# Reading a nanobody interface with CopZ

The target is the bacterial copper resistance protein CopZ.

Target sequence: MSTTQKTLHVKGMSCGNCAKHVEKAVGALEGVETVAVVLDKEQVTVAFRDDATTLDAISKAIVDADYEVVGEIEG

Starting nanobody, numbered sequentially along the chain: DVQLVESGGGLVQPGGSLRLSCAASGFTFSAYNMGWFRQAPGKEREFIGAIGPSGKLIFYAVSEWGRFTISRDNSKNTLYLQMNSLRPEDTAVYYCAALDDGNLDYEDGYDYWGQGTLVTVSS

Structure prediction before any mutation:
């Protein structure tokens, strides 16, 4: 089992209700350990088990919660 | 009675680490968003970050990203702040706070506050 950490550039996170929707969506995904949001940088860092979920599935959950995922930040 | 009691503060050298704890009682801890704040002498209280009820969604202020980690243990009604690579600028009183799940502003509007624990970073 391994844990992977990736950072996404995410726009549209302007309210706490949106953050709550993200928490609900992320909590439904097997393998996601944490979702860390840095609003001033428009960045979301996810820690997940890559044998249980994918960055694409996490990104979709974020988009479904009314955020815009611009892309992955490499580093 | 609602109580939040911080602990783990103290004197540490630059580059060091501390783990702060916040013990909660008198409310359903697992239903609340929890936040960490700090206030340095002569400065306004700063938001450090917040963590959702499940412990999976975490917000950080940009200035603390990468050095500080927020976590919680709902079975122990305890909130944690792991601080690494400490600098003299981190010297402050650190406060935990609780925010009802229905409140939408993770940076403001907290209902309950601890009394704080002092962290001093100095050689």
């Amino acid at each position: 089992m391994s844990t992977t950490q990736k950072t996404l550039h995410v726009k549209g996170m302007s309210c706490g209700n949106c953050a709550k929707h993200v928490e609900k969506a992320v909590g439904a995904l097997e393998g996601v350990e944490t979702v860390a949001v840095v609003l001033d940088k428009e960045q979301v860092t996810v820690a997940f088990r890559d044998d249980a979920t994918t960055l694409d599935a996490i990104s979709k959950a974020i988009v479904d919660a009314d955020y815009e995922v611009v892309g992955e930040i490499e580093g | 009675d609602v109580q939040l009691v911080e602990s783990g503060g103290g004197l540490v050298q630059p580059g060091g680490s501390l783990r702060l704890s916040c013990a909660a009682s008198g409310f359903t801890f697992s239903a609340y968003n929890m936040g960490w704040f700090r206030q340095a002498p002569g400065k306004e209280r700063e938001f450090i970050g917040a963590i959702g009820p499940s412990g999976k969604l975490i917000f950080y202020a940009v200035s603390e990203w990468g050095r500080f980690t927020i976590s919680r243990d709902n079975s122990k009604n305890t909130l944690y702040l792991q601080m690494n690579s400490l600098r003299p600028e981190d010297t402050a009183v650190y406060y935990c706070a609780a925010l009802d799940d229905g409140n939408l502003d993770y940076e403001d509007g907290y209902d309950y506050w601890g009394q704080g624990t002092l962290v001093t970073v100095s050689s």

All structures and effects described here come from computational predictions evaluated at the binding interface, not from measurements.

## CDR2 and the target's helix and strand

The first variant carries Phe59Tyr, in the nanobody's CDR2. The original phenylalanine rests against Ala19, Val37 and Leu39 of CopZ.

The mutation is predicted to boost binding, and this variant becomes the current lead. Tyr59 keeps those contacts and also reaches target Gly16, while binder Ala61 and Ser63 gain hydrogen bonds to target Asp40. Tyrosine preserves the aromatic ring and adds a hydroxyl, so it probably covers more of the same surface.

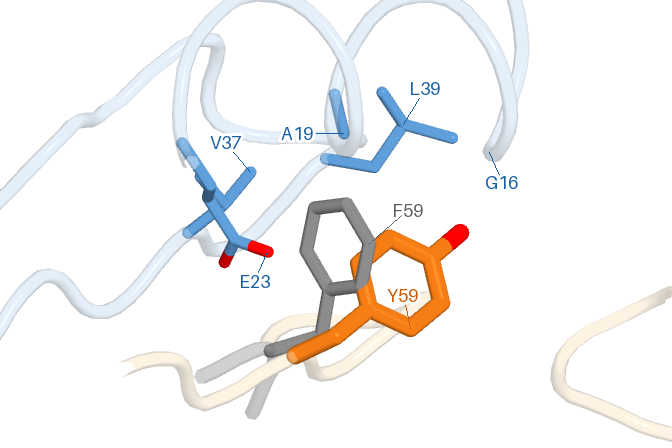
Phe59Tyr, with the old side chain in gray, the new one in orange, and target residues including Gly16, Ala19, Val37 and Leu39 in blue. These views use one predicted model apiece and draw its polar contacts as dashes; only those that persist from model to model count as bonds in the text.

Tyr59Leu replaces that ring, which touches CopZ Gly16, Ala19, Val37 and Leu39, with a branched aliphatic group.

This variant is a poorer predicted binder, so Tyr59 stays. Leucine retains target Val37 and Leu39 but loses Gly16 and Ala19. Hydrophobicity alone seems insufficient without the reach to span the patch.

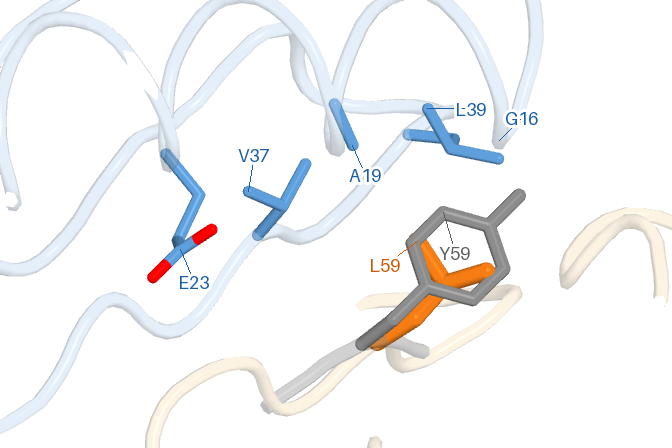
Tyr59Leu beside target Gly16, Ala19, Val37 and Leu39.

The next variant pairs Lys56Ile with Gly102Gln in CDR3. Lys56 hydrogen-bonds to the backbone of CopZ Gly27, Val32 and Val35 and lies against Glu33. The Gly102 backbone bonds to target Lys20.

Together the mutations are predicted to diminish binding, and neither is kept. Ile56 holds the backbone bond to target Val35 and touches Glu23 and Thr34, but its side chain cannot form hydrogen bonds. Gln102 finds no lasting partner. Lost polar contacts at either site could be responsible.

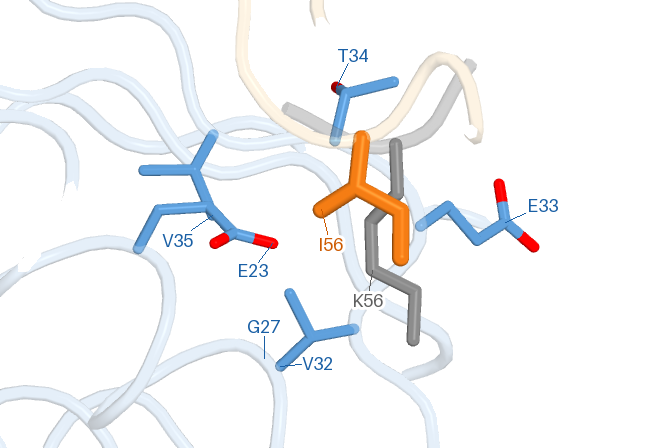
Lys56Ile with target Glu23, Gly27 and Val32 through Val35.

Ile58Leu and Tyr106Glu also come together. Ile58 pairs its backbone with Val35 and Val37 in a CopZ strand and touches Ala36. Tyr106, in CDR3, leans on target Lys20 and hydrogen-bonds to Glu23.

The result is a far better predicted binder, and both mutations enter the current lead. Leu58 makes the same contacts as isoleucine, and Glu106 has no steady contact with CopZ. Nearby, binder Leu57 gains target Ala19 and Lys20, and binder Tyr59 gains target Cys15. CDR2 may be settling more closely against the helix, although the gain cannot be assigned to either mutation alone.

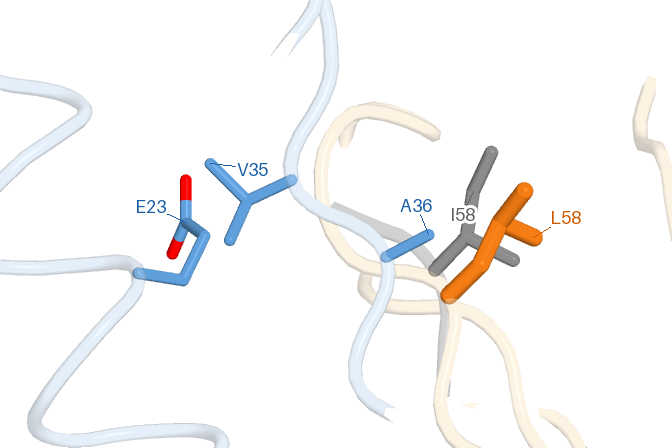
Ile58Leu near target Glu23, Val35 and Ala36.

Lys56Arg changes the shape of a positive side chain. In the current lead, the lysine's only steady contact is its backbone bond with CopZ Val35.

Arginine is predicted to stabilize the complex and is carried forward. It keeps that bond, forms a salt bridge with target Glu23, hydrogen-bonds to the Gly27 backbone, and lies along Gly27, Glu33 and Thr34. Its greater length and broad guanidinium group probably let it engage several partners at once.

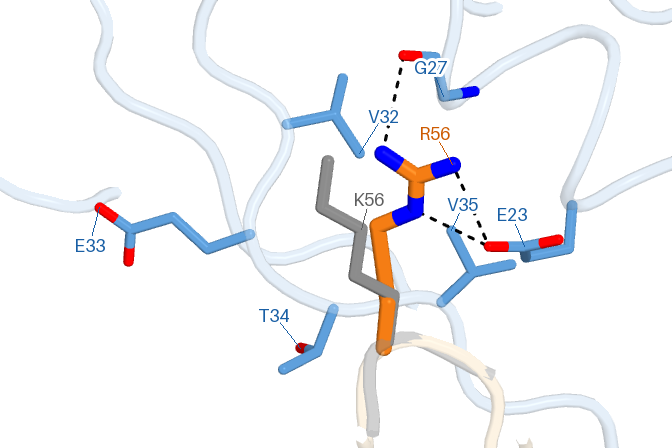
Lys56Arg among target Glu23, Gly27, Glu33, Thr34 and Val35.

Tyr59His puts a smaller ring in place of the tyrosine, which now covers CopZ Cys15, Gly16, Ala19, Val37 and Leu39 and hydrogen-bonds to the Gly16 backbone.

Predicted binding diminishes sharply, and the current lead stands. Histidine loses target Cys15, Val37 and the hydrogen bond, while the backbones of binder Ala61 and Ser63 release target Asp40. As with leucine, the side chain is likely too short to bridge helix and strand.

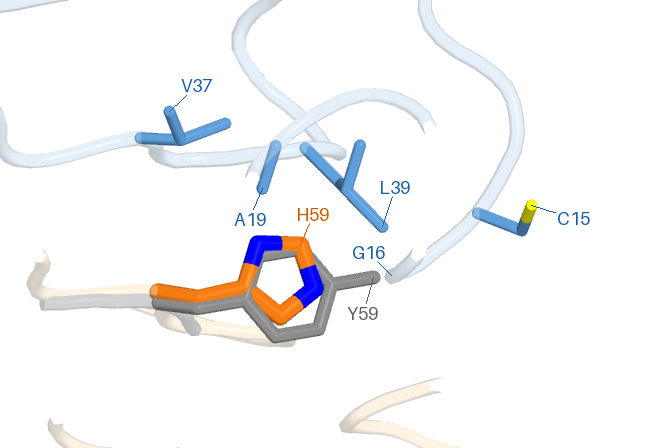
Tyr59His with target Cys15, Gly16, Ala19, Val37 and Leu39.

## CDR2 and CDR3 around the target helix

Leu104Phe enlarges a CDR3 side chain that sits against Gly16 and Lys20 of the CopZ helix.

The variant is a much poorer predicted binder and is set aside. Phe104 touches only target Lys20, and neighboring binder Asn103 loses target Cys15. A rigid ring may fit this spot less closely than leucine and shift the loop.

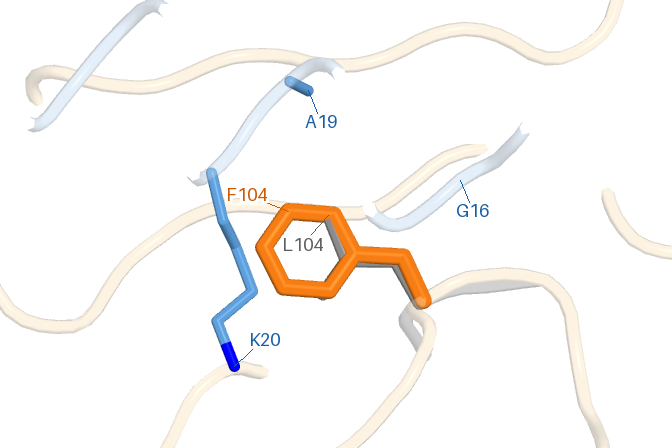
Leu104Phe beside target Gly16, Ala19 and Lys20.

Leu58Pro and Tyr59Phe alter adjacent CDR2 residues. Leu58 pairs with the backbone of CopZ Val35 and Val37, while Tyr59 spans the patch between target Cys15 and Leu39 and bonds to Gly16.

This pair is predicted to destabilize the complex severely and is dropped. No reliable binding arrangement emerges, so there are no new contacts to read. Proline lacks a backbone amide hydrogen and could interrupt strand pairing, but the missing tyrosine hydroxyl may contribute too.

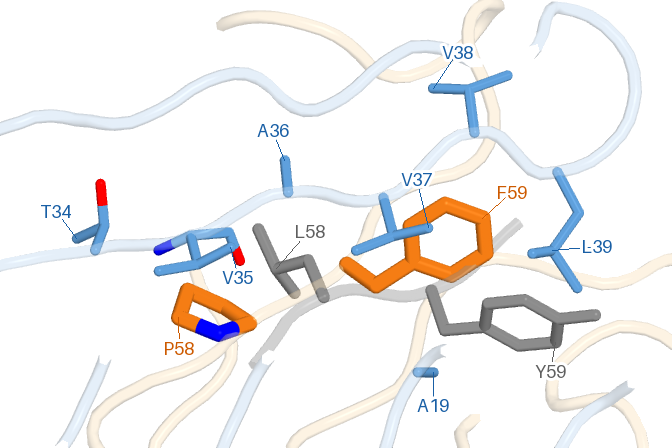
Leu58Pro and Tyr59Phe with target Ala19 and Thr34 through Leu39.

Leu57Asn and Leu104His make two side chains more polar. Leu57 lies against CopZ Ala19, Lys20 and Glu23, and Leu104 against target Gly16 and Lys20.

Binding is predicted to diminish greatly, so both leucines remain. The nanobody cannot be placed on CopZ with confidence. Even charged residues such as lysine have hydrocarbon stems, and leucines plausibly cover these better than polar groups do, though this variant does not separate the two sites.

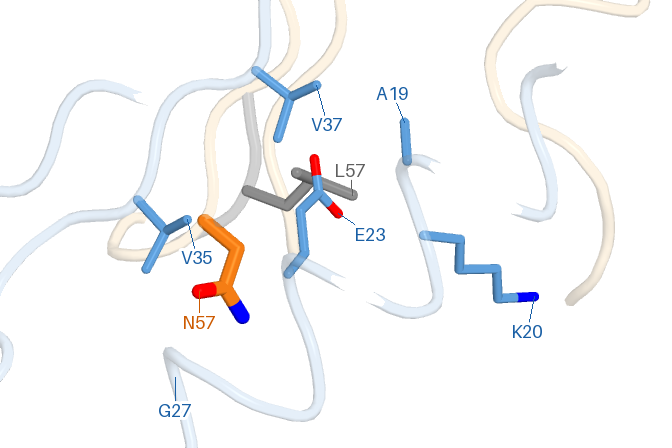
Leu57Asn near target Ala19, Lys20, Glu23 and Val35.

Gly102Val adds a branched side chain where the binder's backbone hydrogen-bonds to CopZ Lys20.

It gives a far poorer predicted binder, and glycine is retained. Val102 touches target Asn17 and Lys20, but the hydrogen bond disappears and binder Asn103 no longer nestles against target Asn17. Glutamine also lacks this bond, which suggests that the loop needs glycine's flexibility or small size to make it.

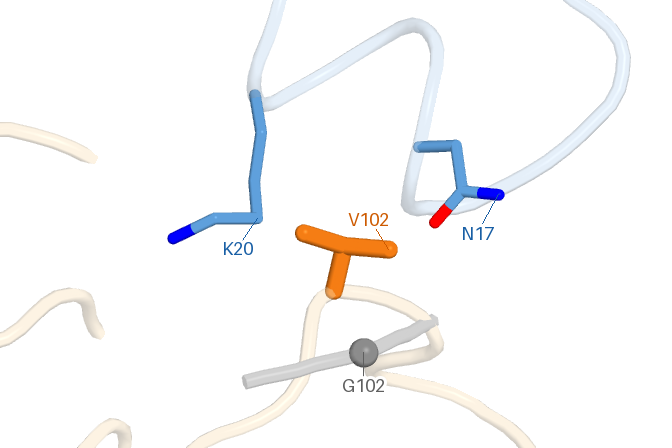
Gly102Val with target Asn17 and Lys20.

Leu57Val and Leu58Ile both move a side-chain branch closer to the backbone. Leu57 contacts CopZ Ala19, Lys20 and Glu23, and the Leu58 side chain meets target Ala36.

The modelled complex is strongly destabilized, leaving the current lead unchanged. Val57 now contacts target Val22, Glu23 and Val35, while Ile58 keeps the strand pairing but loses target Ala36. Binder Arg56 also gives up its salt bridge. Even conservative mutations seem able to rearrange this stretch of CDR2.

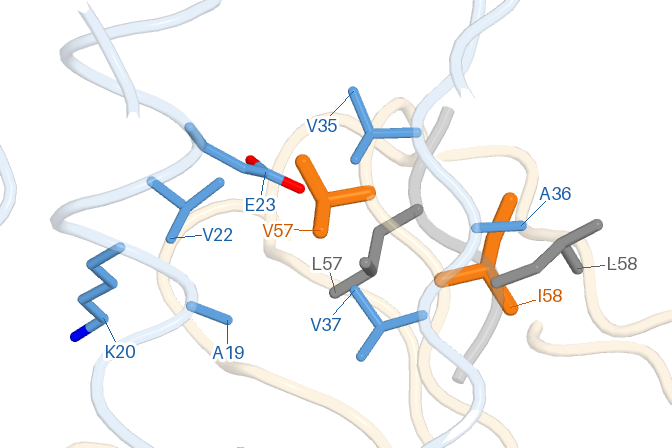
Leu57Val and Leu58Ile among target Ala19, Lys20, Val22, Glu23, Val35 and Ala36.

## The target surface from Cys15 to Glu23

Leu58Ile appears next with Asn103Ser. Leu58 runs along CopZ Val35 to Val37. Asn103 touches target Cys15 and Asn17 and hydrogen-bonds to the backbone of Gly16 and Asn17.

The combination is a much poorer predicted binder and is not kept. Ile58 preserves the leucine's contacts, but Ser103 only grazes target Gly16 and Asn17, and binder Leu104 loses target Gly16. Serine may be too short to replace the amide, although a cost from isoleucine cannot be excluded.

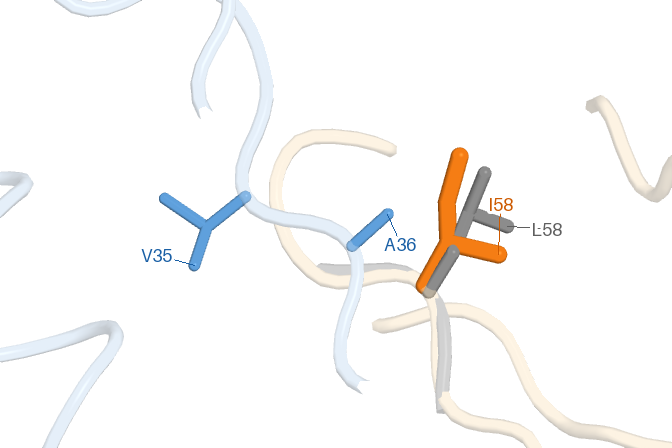
Leu58Ile beside target Val35 and Ala36.

Tyr59Phe and Asn103Pro change two residues that each touch CopZ Cys15 and hydrogen-bond to the backbone of its Gly16.

They are predicted to diminish binding markedly, and neither is carried forward. Phe59 covers the same residues as tyrosine but lacks the hydrogen bond, and Pro103 only touches target Asn17. The likely cost is the loss of polar anchoring at the start of the helix.

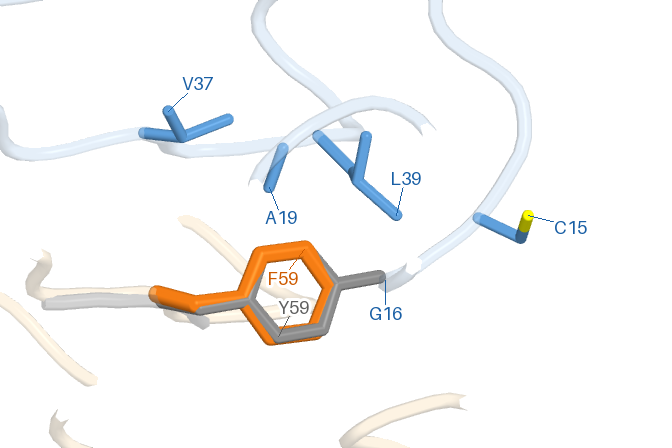
Tyr59Phe with target Cys15, Gly16, Ala19, Val37 and Leu39.

Leu57Ser places a small polar group where leucine meets CopZ Ala19, Lys20 and Glu23.

On its own, this mutation is predicted to destabilize the complex greatly, so Leu57 stays. The prediction settles on no dependable arrangement. Alongside the asparagine and valine variants, the result suggests that this site needs both the reach and the hydrophobicity of leucine.

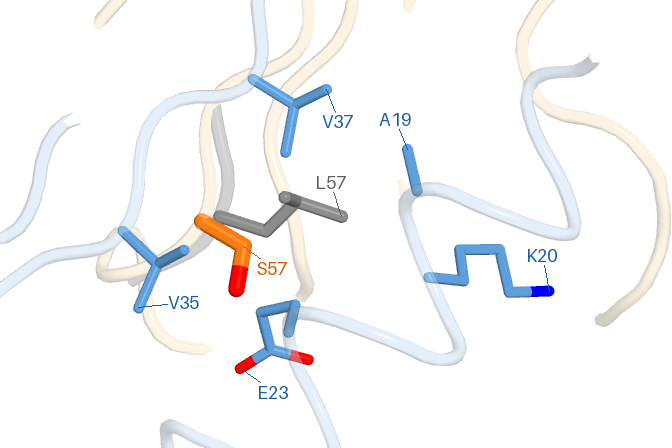
Leu57Ser near target Ala19, Lys20, Glu23, Val35 and Val37.

Asn103Pro now comes alone, replacing the residue that contacts CopZ Cys15 and bonds to the Gly16 and Asn17 backbone.

The variant is a poorer predicted binder, and asparagine remains. Proline touches target Asn17 without hydrogen-bonding, and binder Leu104 loses target Gly16, which together may explain the decline. The penalty is smaller than with Tyr59Phe included, further evidence that the tyrosine hydroxyl contributes.

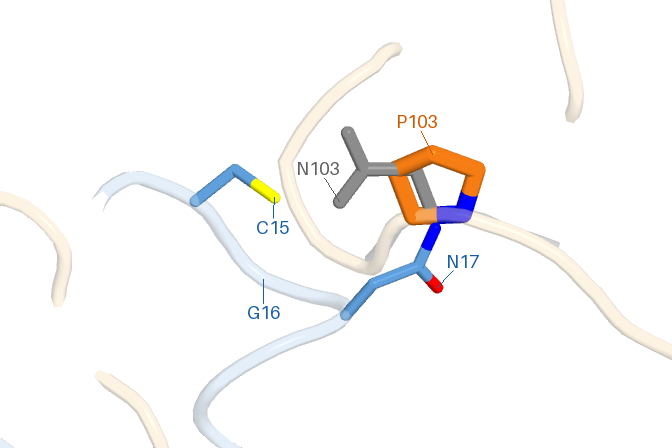
Asn103Pro with target Cys15, Gly16 and Asn17.

Leu104Asn exchanges the leucine on CopZ Gly16 and Lys20 for a polar residue of similar size.

Predicted binding diminishes steeply, and the mutation is dropped. With no trustworthy placement of the nanobody, contacts cannot explain the result. Taken with the phenylalanine and histidine variants, it points to a preference for a medium-sized aliphatic side chain.

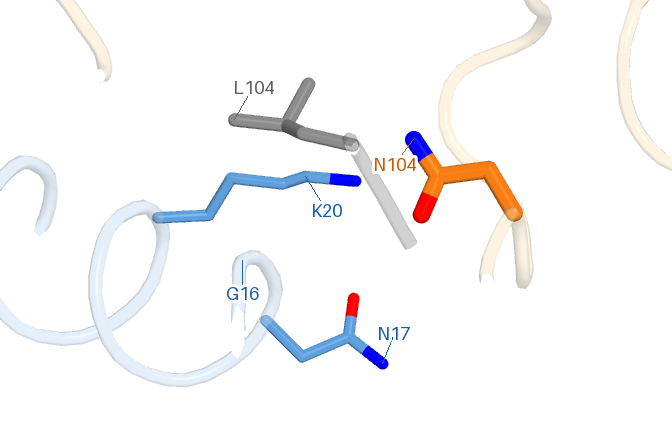
Leu104Asn, laid onto the earlier design's pose, with target Gly16, Asn17 and Lys20.

## The interface as a whole

The best design overall carries Lys56Arg, Ile58Leu, Phe59Tyr and Tyr106Glu. It is a far better predicted binder than the starting nanobody, and its interface is modelled with confidence.

Final sequence: DVQLVESGGGLVQPGGSLRLSCAASGFTFSAYNMGWFRQAPGKEREFIGAIGPSGRLLYYAVSEWGRFTISRDNSKNTLYLQMNSLRPEDTAVYYCAALDDGNLDEEDGYDYWGQGTLVTVSS

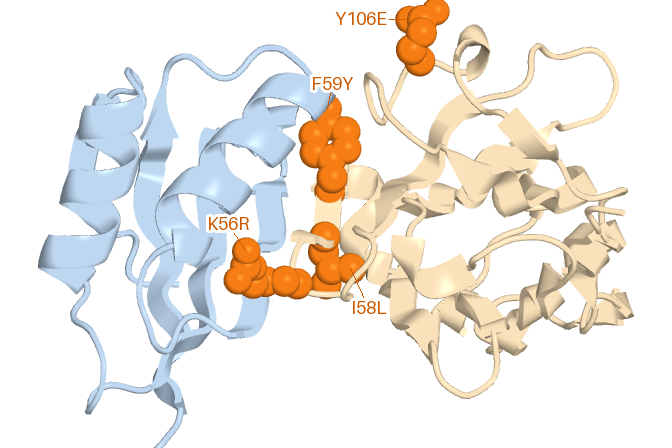
The final complex, with CopZ in pale blue, the nanobody in pale orange, and side chains that differ from the start as orange spheres.

The predictions favor a binder whose backbone, from residue 56 to 61, pairs with CopZ from Val35 to Asp40. Along that segment they prefer arginine at 56 to reach target Glu23, leucine at 57 to cover the helix, and tyrosine at 59 to combine broad packing with a bond to target Gly16. Leu58 and Glu106 are favored as a pair, with their separate contributions unresolved.

In CDR3, Asp101 forms a salt bridge with target Lys20, though no variant tests it. The predictions favor glycine at 102, a hydrogen-bonding asparagine at 103 and leucine at 104. They argue against shorter side chains at 59, polar residues at 57 or 104, an aromatic ring at 104, added bulk at 102, and proline where the binder supplies hydrogen bonds.